# Antibody Fv design against the ParE toxin

The target is the ParE toxin of a type II toxin-antitoxin system (parDE) from Spirochaetaceae: MNYGLEIHYAVGDDLENGRLSYEQLRQGLGDELFAEVYSTMTRLQDNPLLFQKRYGEFRIVVTKRFQYKIVYRVEEEKVYVIAVSHPRQHPTAWMERIE

The starting Fv, numbered sequentially along each chain: VH: QVQLVQSGAEVKKPGSSVKVSCKTSGGSIRRALINWVRQAPGQGPEWMGRVNLNSGKTNYAQKFQGRITITADKSTSTAYMELSSLTSEDTAIYYCARAEAGFGGKVIKYWGQGTLVTVSS VL: QSVLTQPPSASGTPGQRVTISCSGSSSNTGNTFFNWYQHLPGTAPKLLMSSNDNRASGVPARFSGSKSGTSASLAISGLRSEDEADYYCASVGIFSVGWVFGGGTKLTVL

The two are predicted to dock like this:
Amino acid sequence: MNYGLEIHYAVGDDLENGRLSYEQLRQGLGDELFAEVYSTMTRLQDNPLLFQKRYGEFRIVVTKRFQYKIVYRVEEEKVYVIAVSHPRQHPTAWMERIE
Amino acid sequence: QVQLVQSGAEVKKPGSSVKVSCKTSGGSIRRALINWVRQAPGQGPEWMGRVNLNSGKTNYAQKFQGRITITADKSTSTAYMELSSLTSEDTAIYYCARAEAGFGGKVIKYWGQGTLVTVSS
Amino acid sequence: QSVLTQPPSASGTPGQRVTISCSGSSSNTGNTFFNWYQHLPGTAPKLLMSSNDNRASGVPARFSGSKSGTSASLAISGLRSEDEADYYCASVGIFSVGWVFGGGTKLTVL
């Protein structure tokens, strides 16, 4: 089953500093970060319940290369991505996005 | 009902700055994301940046980085866009436009009436 | 930077179906959302379609949108004289906060 994908408006902001930092290291590396995060999200759409709940209804998956944490929940056959955070940052700021 | 009301038309000289205001009302002000989009004569619209009215957090289009400043006054529900070092190429109608924070928010729903800025010597 | 290409004009007669194309070349192919706007001179733009095919509240069902890869299409069936306007596509990447707009299509109802 392929789940729908919904992205919180602030996820772009979550990734922007990482994108810029990687681009400064090598041209195109920020695009590789985006591609990995997107690829991870699309694989998640196929089996989003594989990962256990970690914070209430929210689950976390870590990307393979860049080790970014994708924080999401599942509802009505859709994956709701609320945050994508750098591996060294605690994801507590995303909890403010929970209404 | 969500509304956006902008400040009036302005005529500016090259090298100066312009500051356009955008007051929003209706819906949840805490969820207001105010985008700025301009349209020059004979051209398509061009996204300039946005501000989260509640937090004051901004994002700018790279083209305008260094010339644009967008601010928010949460107490008056007003966003401001200031564009400096104006040239005749900045002559355009400037729109503020509101999206809502949260999921599915890749939608600019509500637009202000537009503010004509004319840059001439 | 991505560019959205629209035909500069389109036309039809009342009752016909007209399709307006929007071709993109974004490096993030397949991961963008498209909106469509109707713009009458002297007024604010009006949202017609969001998220590729989601019709905005109050927009007649004869308006429809679709996406194929990096391209989008707006269709207007049962064309009416009141549909004469400028039409803009807009796109945003799923990870970006910035919008890219097309150059617009002037629709004339003959």
């Amino acid at each position: 089953m392929n789940y729908g994908l919904e992205i919180h408006y602030a996820v772009g902001d979550d990734l922007e500093n990482g994108r810029l930092s990687y681009e400064q290291l090598r041209q195109g590396l920020g695009d590789e970060l985006f591609a990995e995060v997107y690829s991870t999200m699309t694989r998640l759409q196929d089996n989003p319940l594989l990962f256990q709940k970690r914070y209430g209804e929210f689950r976390i998956v870590v990307t393979k290369r860049f080790q970014y944490k994708i924080v999401y929940r599942v509802e009505e056959e859709k994956v709701y991505v609320i945050a994508v955070s750098h591996p060294r940052q605690h994801p507590t700021a995303w909890m403010e996005r929970i209404e | 009902q969500v509304q956006l009301v902008q400040s009036g038309a302005e005529v500016k000289k090259p090298g100066s700055s312009v500051k356009v205001s955008c007051k929003t009302s209706g819906g949840s002000i805490r969820r207001a994301l105010i985008n700025w989009v301009r349209q020059a004569p004979g051209q398509g619209p061009e996204w300039m940046g946005r501000v989260n009215l509640n937090s004051g957090k901004t994002n700018y289009a790279q083209k305008f980085q260094g010339r644009i400043t967008i601010t928010a006054d949460k107490s008056t529900s007003t966003a401001y866009m200031e564009l400096s070092s104006l040239t005749s190429e900045d002559t355009a109608i400037y729109y503020c436009a509101r999206a809502e924070a949260g999921f599915g928010g890749k939608v600019i729903k509500y637009w202000g009436q537009g503010t004509l800025v004319t840059v001439s010597s | 930077q991505s560019v959205l290409t629209q035909p500069p004009s389109a036309s039809g007669t009342p009752g016909q179906r007209v399709t307006i194309s929007c071709s993109g070349s974004s490096s993030n192919t397949g991961n963008t959302f498209f909106n469509w706007y109707q713009h009458l001179p002297g007024t604010a733009p009006k949202l017609l379609m969001s998220s590729n095919d989601n019709r905005a509240s109050g927009v007649p069902a004869r308006f429809s949108g679709s996406k194929s890869g990096t391209s989008a299409s707006l269709a207007i069936s049962g064309l009416r004289s009141e549909d004469e306007a400028d039409y803009y596509c807009a796109s945003v990447g799923i990870f970006s906060v910035g919008w890219v707009f097309g150059g617009g299509t002037k629709l004339t109802v003959l």

All structures and binding outcomes here are computed predictions, not measurements.

## Trial 1

VH F103L + VL N31L is predicted to make the binder far less sticky toward the target. In the starting design, VH F103 in CDR-H3 lies against target E6, I7, H8 and Y80 to I82, while VL N31 in CDR-L1 rests on target Y38. Leucine may cover too little of the phenylalanine's site, but the variant has no reliable pose to check.

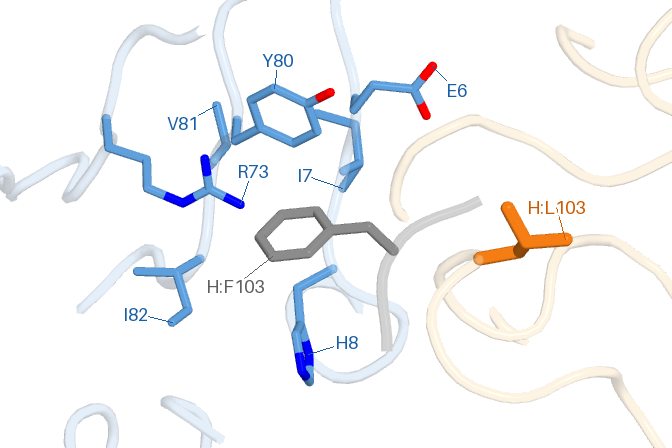
VH F103L overlaid on the earlier pose near target E6 to H8 and Y80 to I82, with the old side chain gray, the new one orange and the target blue. In every panel, a dashed line is a polar contact in that particular model; only those that persist from model to model count as bonds in the text.

## Trial 2

With VH F103Q + VL N31W, the binder likely ranks below the incumbent, still the starting design. Glutamine puts a polar amide where a ring was packed, and tryptophan adds bulk beside target Y38. The pose is uncertain, and either change could be responsible.

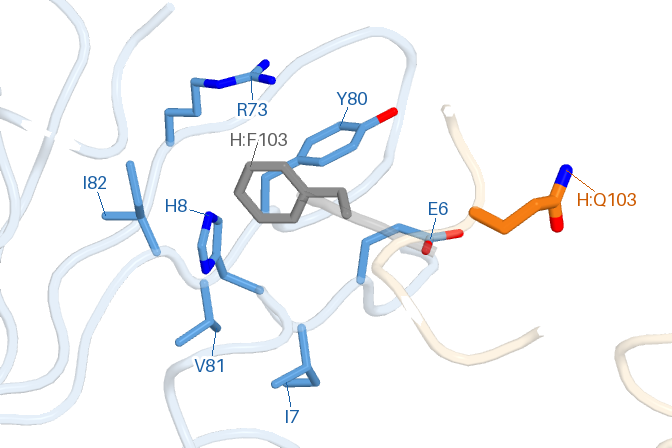
VH F103Q overlaid on the earlier pose near target E6 to H8 and Y80 to I82.

## Trial 3

Carrying VH G102N + VL F95Y, the binder forms a much weaker predicted interaction than the incumbent. VH G102 makes a backbone-to-backbone hydrogen bond with target Y9. VL F95 in CDR-L3 sits against a hydrophobic helical patch of target L15, F34, V37, Y38 and M41. A hydroxyl may be costly to bury there, though no dependable pose emerges.

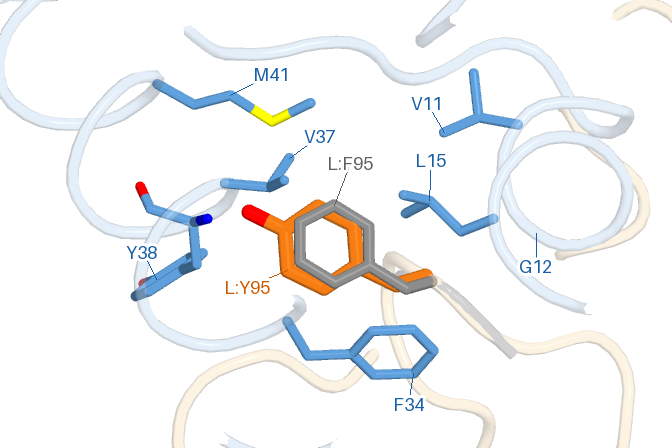
VL F95Y overlaid on the earlier pose among target L15, F34, V37, Y38 and M41.

## Trial 4

VH L33Y + VL F95W leaves the binder much less sticky in the prediction. VH L33 in CDR-H1 normally leans on target Y9, and VL F95 on the helical patch. Both replacements are larger, so crowding is plausible, but their placement is unresolved.

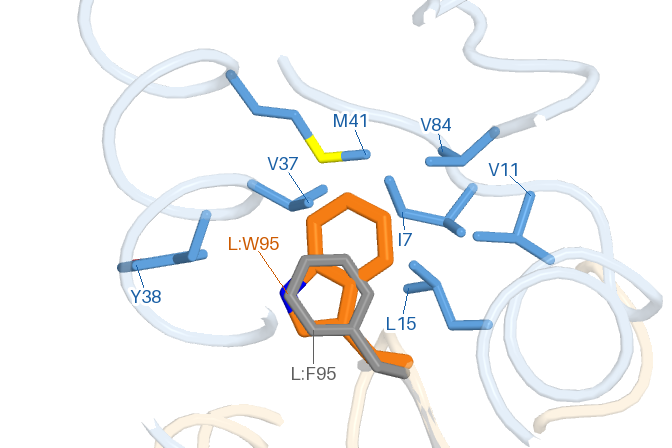
VL F95W overlaid on the earlier pose near target L15, V37, Y38 and M41.

## Trial 5

With VH F103L + VL F95Y, the binder is expected to rank far below the incumbent. This alters both the ring on the target's strands and the ring on its helices. Even these conservative substitutions leave no trustworthy pose, suggesting that at least one site is particular about shape or polarity.

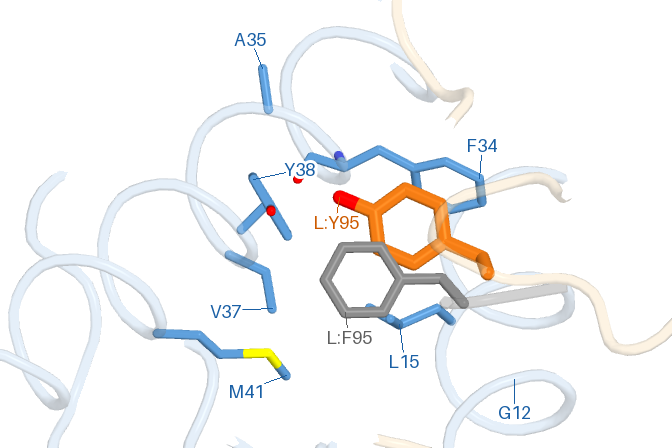
VL F95Y near target L15, F34, V37, Y38 and M41.

## Trial 6

Carrying VH L33W + VH N59Y, the binder has a far weaker modelled interaction. The incumbent packs VH L33 against target Y9 and hydrogen-bonds VH N59 in CDR-H2 to target D13. Large rings may fit neither role, although the model cannot place this variant with confidence.

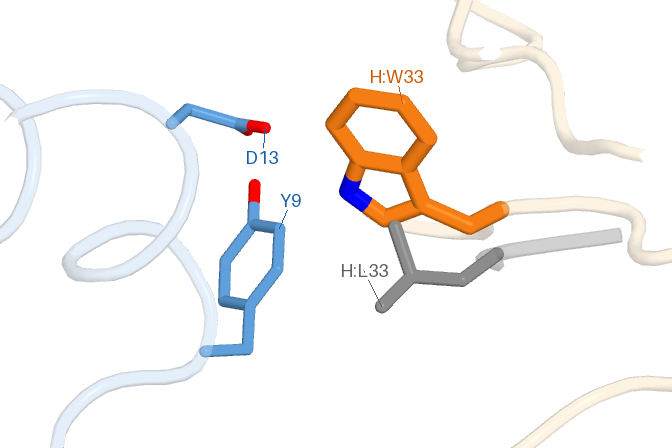
VH L33W overlaid on the earlier pose beside target Y9 and D13.

## Trial 7

VH G102Q + VL V97R sharply reduces the binder's predicted stickiness. VL V97 in CDR-L3 only grazes target D13. Arginine could in principle pair with that acid, but no settled pose supports this, or shows whether VH Q102 keeps the backbone bond to target Y9.

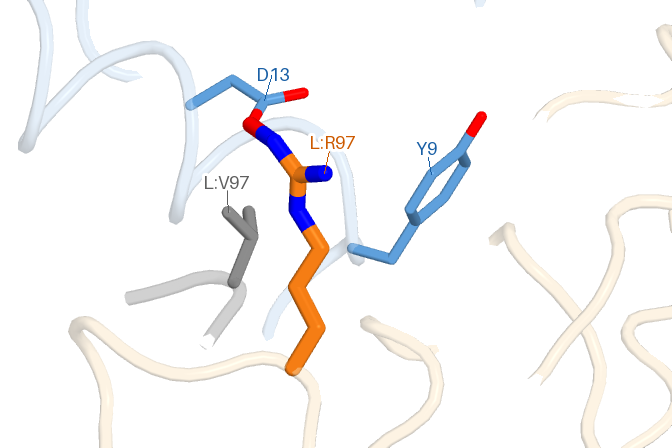
VL V97R beside target Y9 and D13.

## Trial 8

With VH V107I + VH K109D, the binder likely falls below the incumbent. Neither original CDR-H3 residue touches the target consistently, and the variant's pose is uncertain, so contacts do not explain the loss. An indirect effect on loop shape or charge is possible.

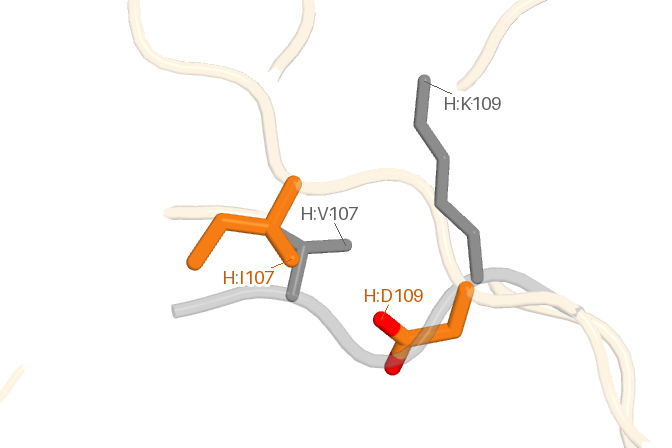
VH V107I + VH K109D overlaid on the earlier pose, with no target residue close enough to draw.

## Trial 9

Carrying VH R50A + VH G102F, the binder is predicted to interact more weakly than the incumbent. VH R50 in CDR-H2 packs against target Y9 and forms a salt bridge with target D13. Alanine cannot supply that charge, and phenylalanine adds bulk at the backbone bond to target Y9. Without a credible pose, the cause stays open.

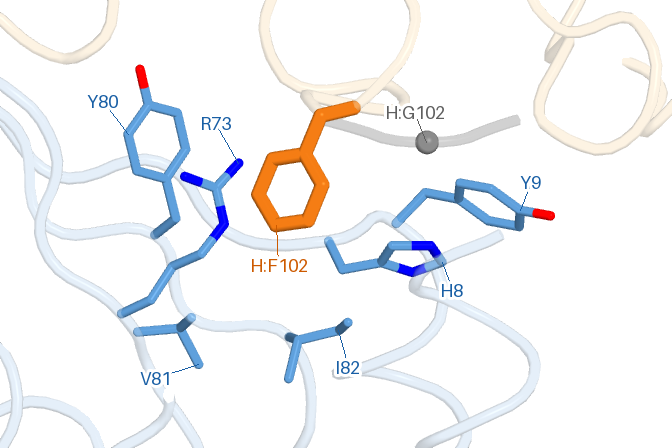
VH G102F near target H8, Y9, R73 and Y80 to I82.

## Trial 10

VH K106R + VL I94W makes the binder stickier in the prediction, and this design becomes the incumbent. VH K106 has no lasting target contact, whereas arginine lies against target I7 and hydrogen-bonds to its backbone. VL I94 touches only target Y38, while tryptophan also reaches L5, I7 and M41. VL F33 gains contact with target I7 too.

The broad indole appears to bridge the hydrophobic faces of the target's strand and helix. Both changes add contacts, so neither can take sole credit.

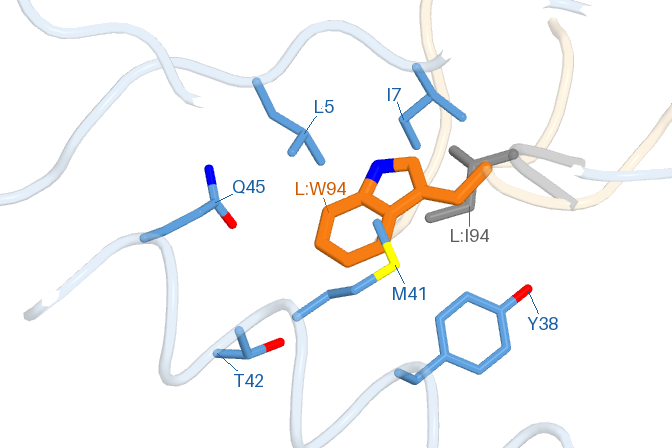
VL I94W among target L5, I7, Y38 and M41.

## Trial 11

With VL N31F + VL F95M, the binder likely ranks below the new incumbent. VL F31 extends from target Y38 to L5, M41, T42 and Q45. However, VL M95 keeps only target L15 and F34, giving up V11, V37, Y38 and M41. VL W94 picks up target L15 and V37 and loses L5. Extra packing at the edge apparently does not repay this rearrangement of the hydrophobic center.

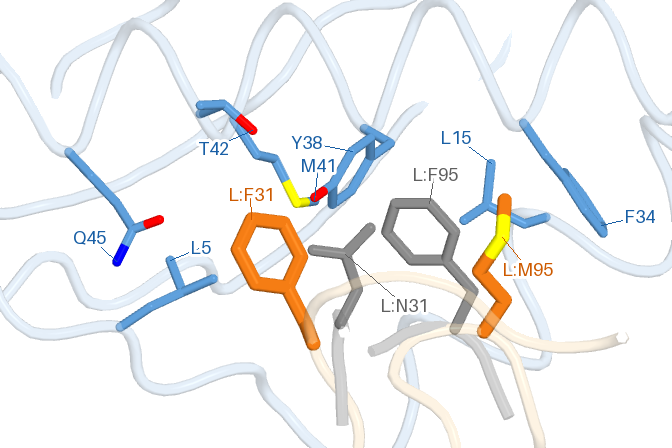
VL N31F + VL F95M near target L5, L15, F34, Y38, M41, T42 and Q45.

## Trial 12

Carrying VH R31N + VH G105S, the binder roughly matches the incumbent's predicted interaction, and neither change is kept. VH position 31 in CDR-H1 loses a glancing contact with target E99, while serine at VH 105 turns a marginal contact with target Y9 into packing. These effects may be minor or may cancel.

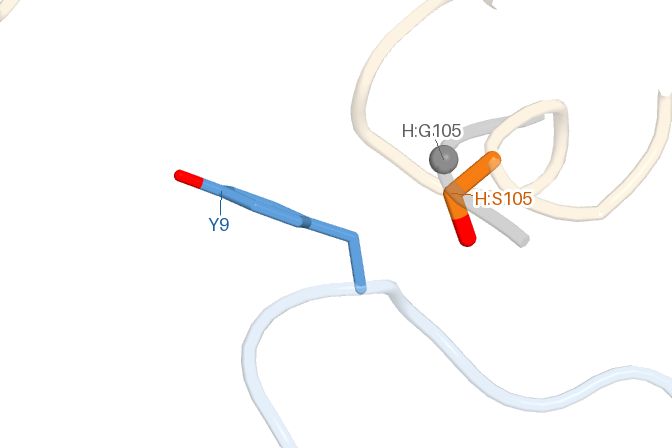
VH G105S beside target Y9.

## Trial 13

VH G102E + VH F103L renders the binder far less sticky by prediction. The pair adds a charge at the backbone bond to target Y9 and removes the ring next to it. No convincing pose results. Every pairing with VH F103L has lost heavily, which casts suspicion on that change without isolating it.

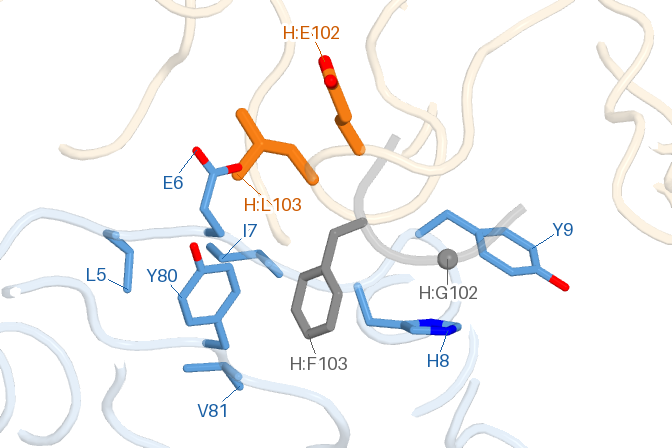
VH G102E + VH F103L overlaid on the earlier pose near target L5 to Y9, Y80 and V81.

## Trial 14

With VH G102I + VH R106F, the binder is expected to rank far beneath the incumbent. Phenylalanine lacks the side-chain donors with which arginine can bond to the backbone of target I7. The pose is unreliable, so the effect of isoleucine beside target Y9 cannot be separated from that loss.

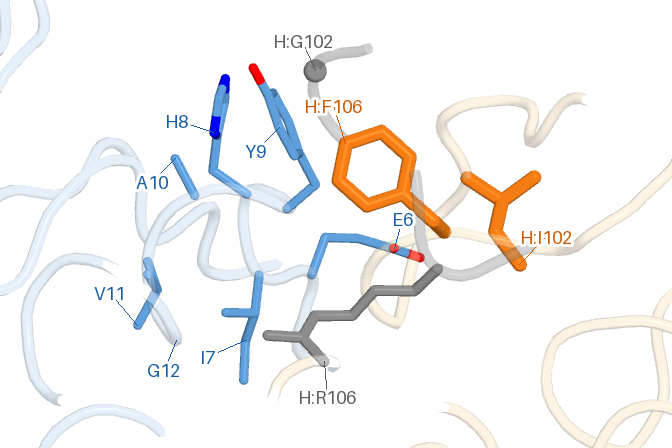
VH G102I + VH R106F overlaid on the earlier pose along target E6 to G12.

## Trial 15

Carrying VH G102V + VH G104V, the binder forms a much stronger predicted interaction and becomes the incumbent. VH V102 keeps the backbone bond to target Y9 and adds packing against H8 and Y9. VH 104, previously without a stable contact, now makes a backbone-to-backbone hydrogen bond with target I7 and packs against I7 and Y9. Valine favors an extended backbone, so the pair may stiffen CDR-H3 for pairing along the target's strand.

VH R106 gains a salt bridge with target E6, though it also approaches the like-charged target K78. VH N52 and A101 lose their contacts with target Y9, and VH F103 leaves target V81. Position 102 evidently need not be glycine. Its earlier replacements are all larger than valine and come with other partner changes, so either difference could matter.

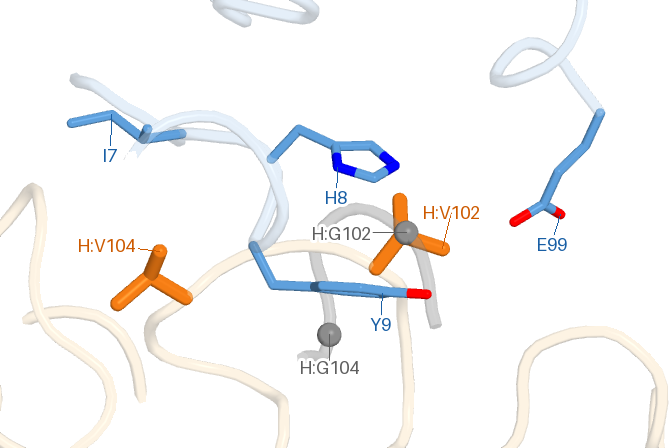
VH G102V + VH G104V beside target I7, H8 and Y9.

## Trial 16

VL N31V + VL F33W makes the binder much less sticky than the incumbent in the prediction. Valine barely reaches target Y38, where asparagine had packed. VL W33 in CDR-L1 retains the contacts with target L5 and I7 and adds a hydrogen bond to the L5 backbone. Elsewhere, VH R31 meets target E99, VH F103 contacts target I82, and VH R50 forms a salt bridge with target D13. With so many gains, the contacts do not explain a loss this large.

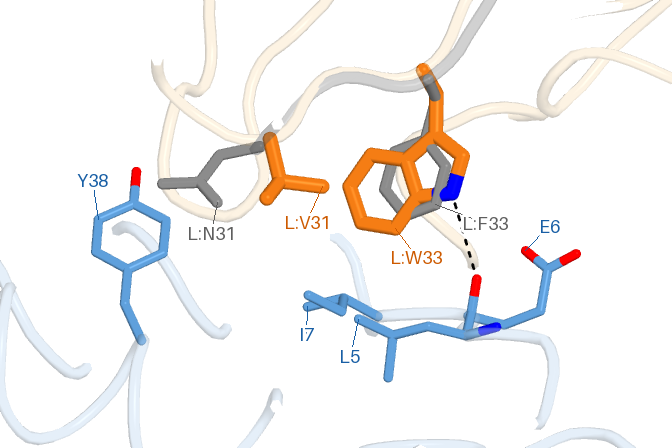
VL N31V + VL F33W near target L5, E6, I7 and Y38.

## The final design

The best design comes from trial 15 and carries VH G102V + VH G104V + VH K106R + VL I94W. It is predicted to bind far better than the start, with a confidently modelled interface.

Its sequence: VH: QVQLVQSGAEVKKPGSSVKVSCKTSGGSIRRALINWVRQAPGQGPEWMGRVNLNSGKTNYAQKFQGRITITADKSTSTAYMELSSLTSEDTAIYYCARAEAVFVGRVIKYWGQGTLVTVSS VL: QSVLTQPPSASGTPGQRVTISCSGSSSNTGNTFFNWYQHLPGTAPKLLMSSNDNRASGVPARFSGSKSGTSASLAISGLRSEDEADYYCASVGWFSVGWVFGGGTKLTVL

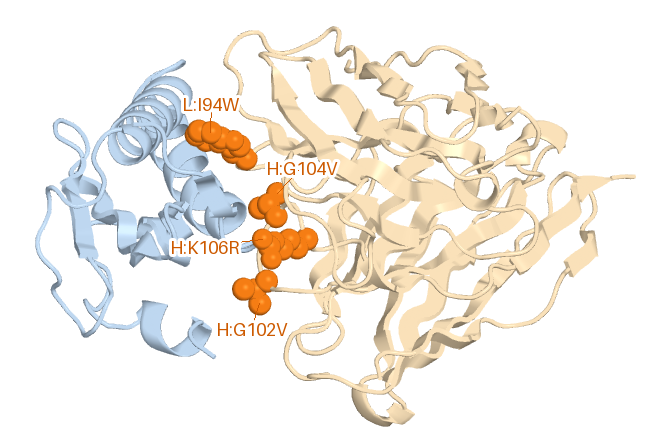
The final complex, with the target pale blue, the binder pale orange and side chains that differ from the start as orange spheres.

## What this target wants

Along target L5 to Y9, the predictions favor backbone pairing supported by compact hydrophobic side chains. Valines at VH 102 and 104 supply both, flanking the VH F103 ring on target E6 to H8 and Y80. VH L33 covers target Y9, while VH R106 and VL S51 give target E6 a positive charge and a hydrogen bond.

On the target's helices, the predictions favor aromatic packing. VL F95 covers the hydrophobic patch from target V11 and L15 to M41, and VL W94 links target Y38 and M41 to L5 and I7. VL F33 packs on that same strand, and VL N31 on target Y38.

Every variant replacing VH F103, VL F95 or VL N31 fares worse, as do those with larger rings at VH 33 or VL 33, or residues bigger than valine at VH 102. These are the changes to avoid first, with the caveat that none is tested alone.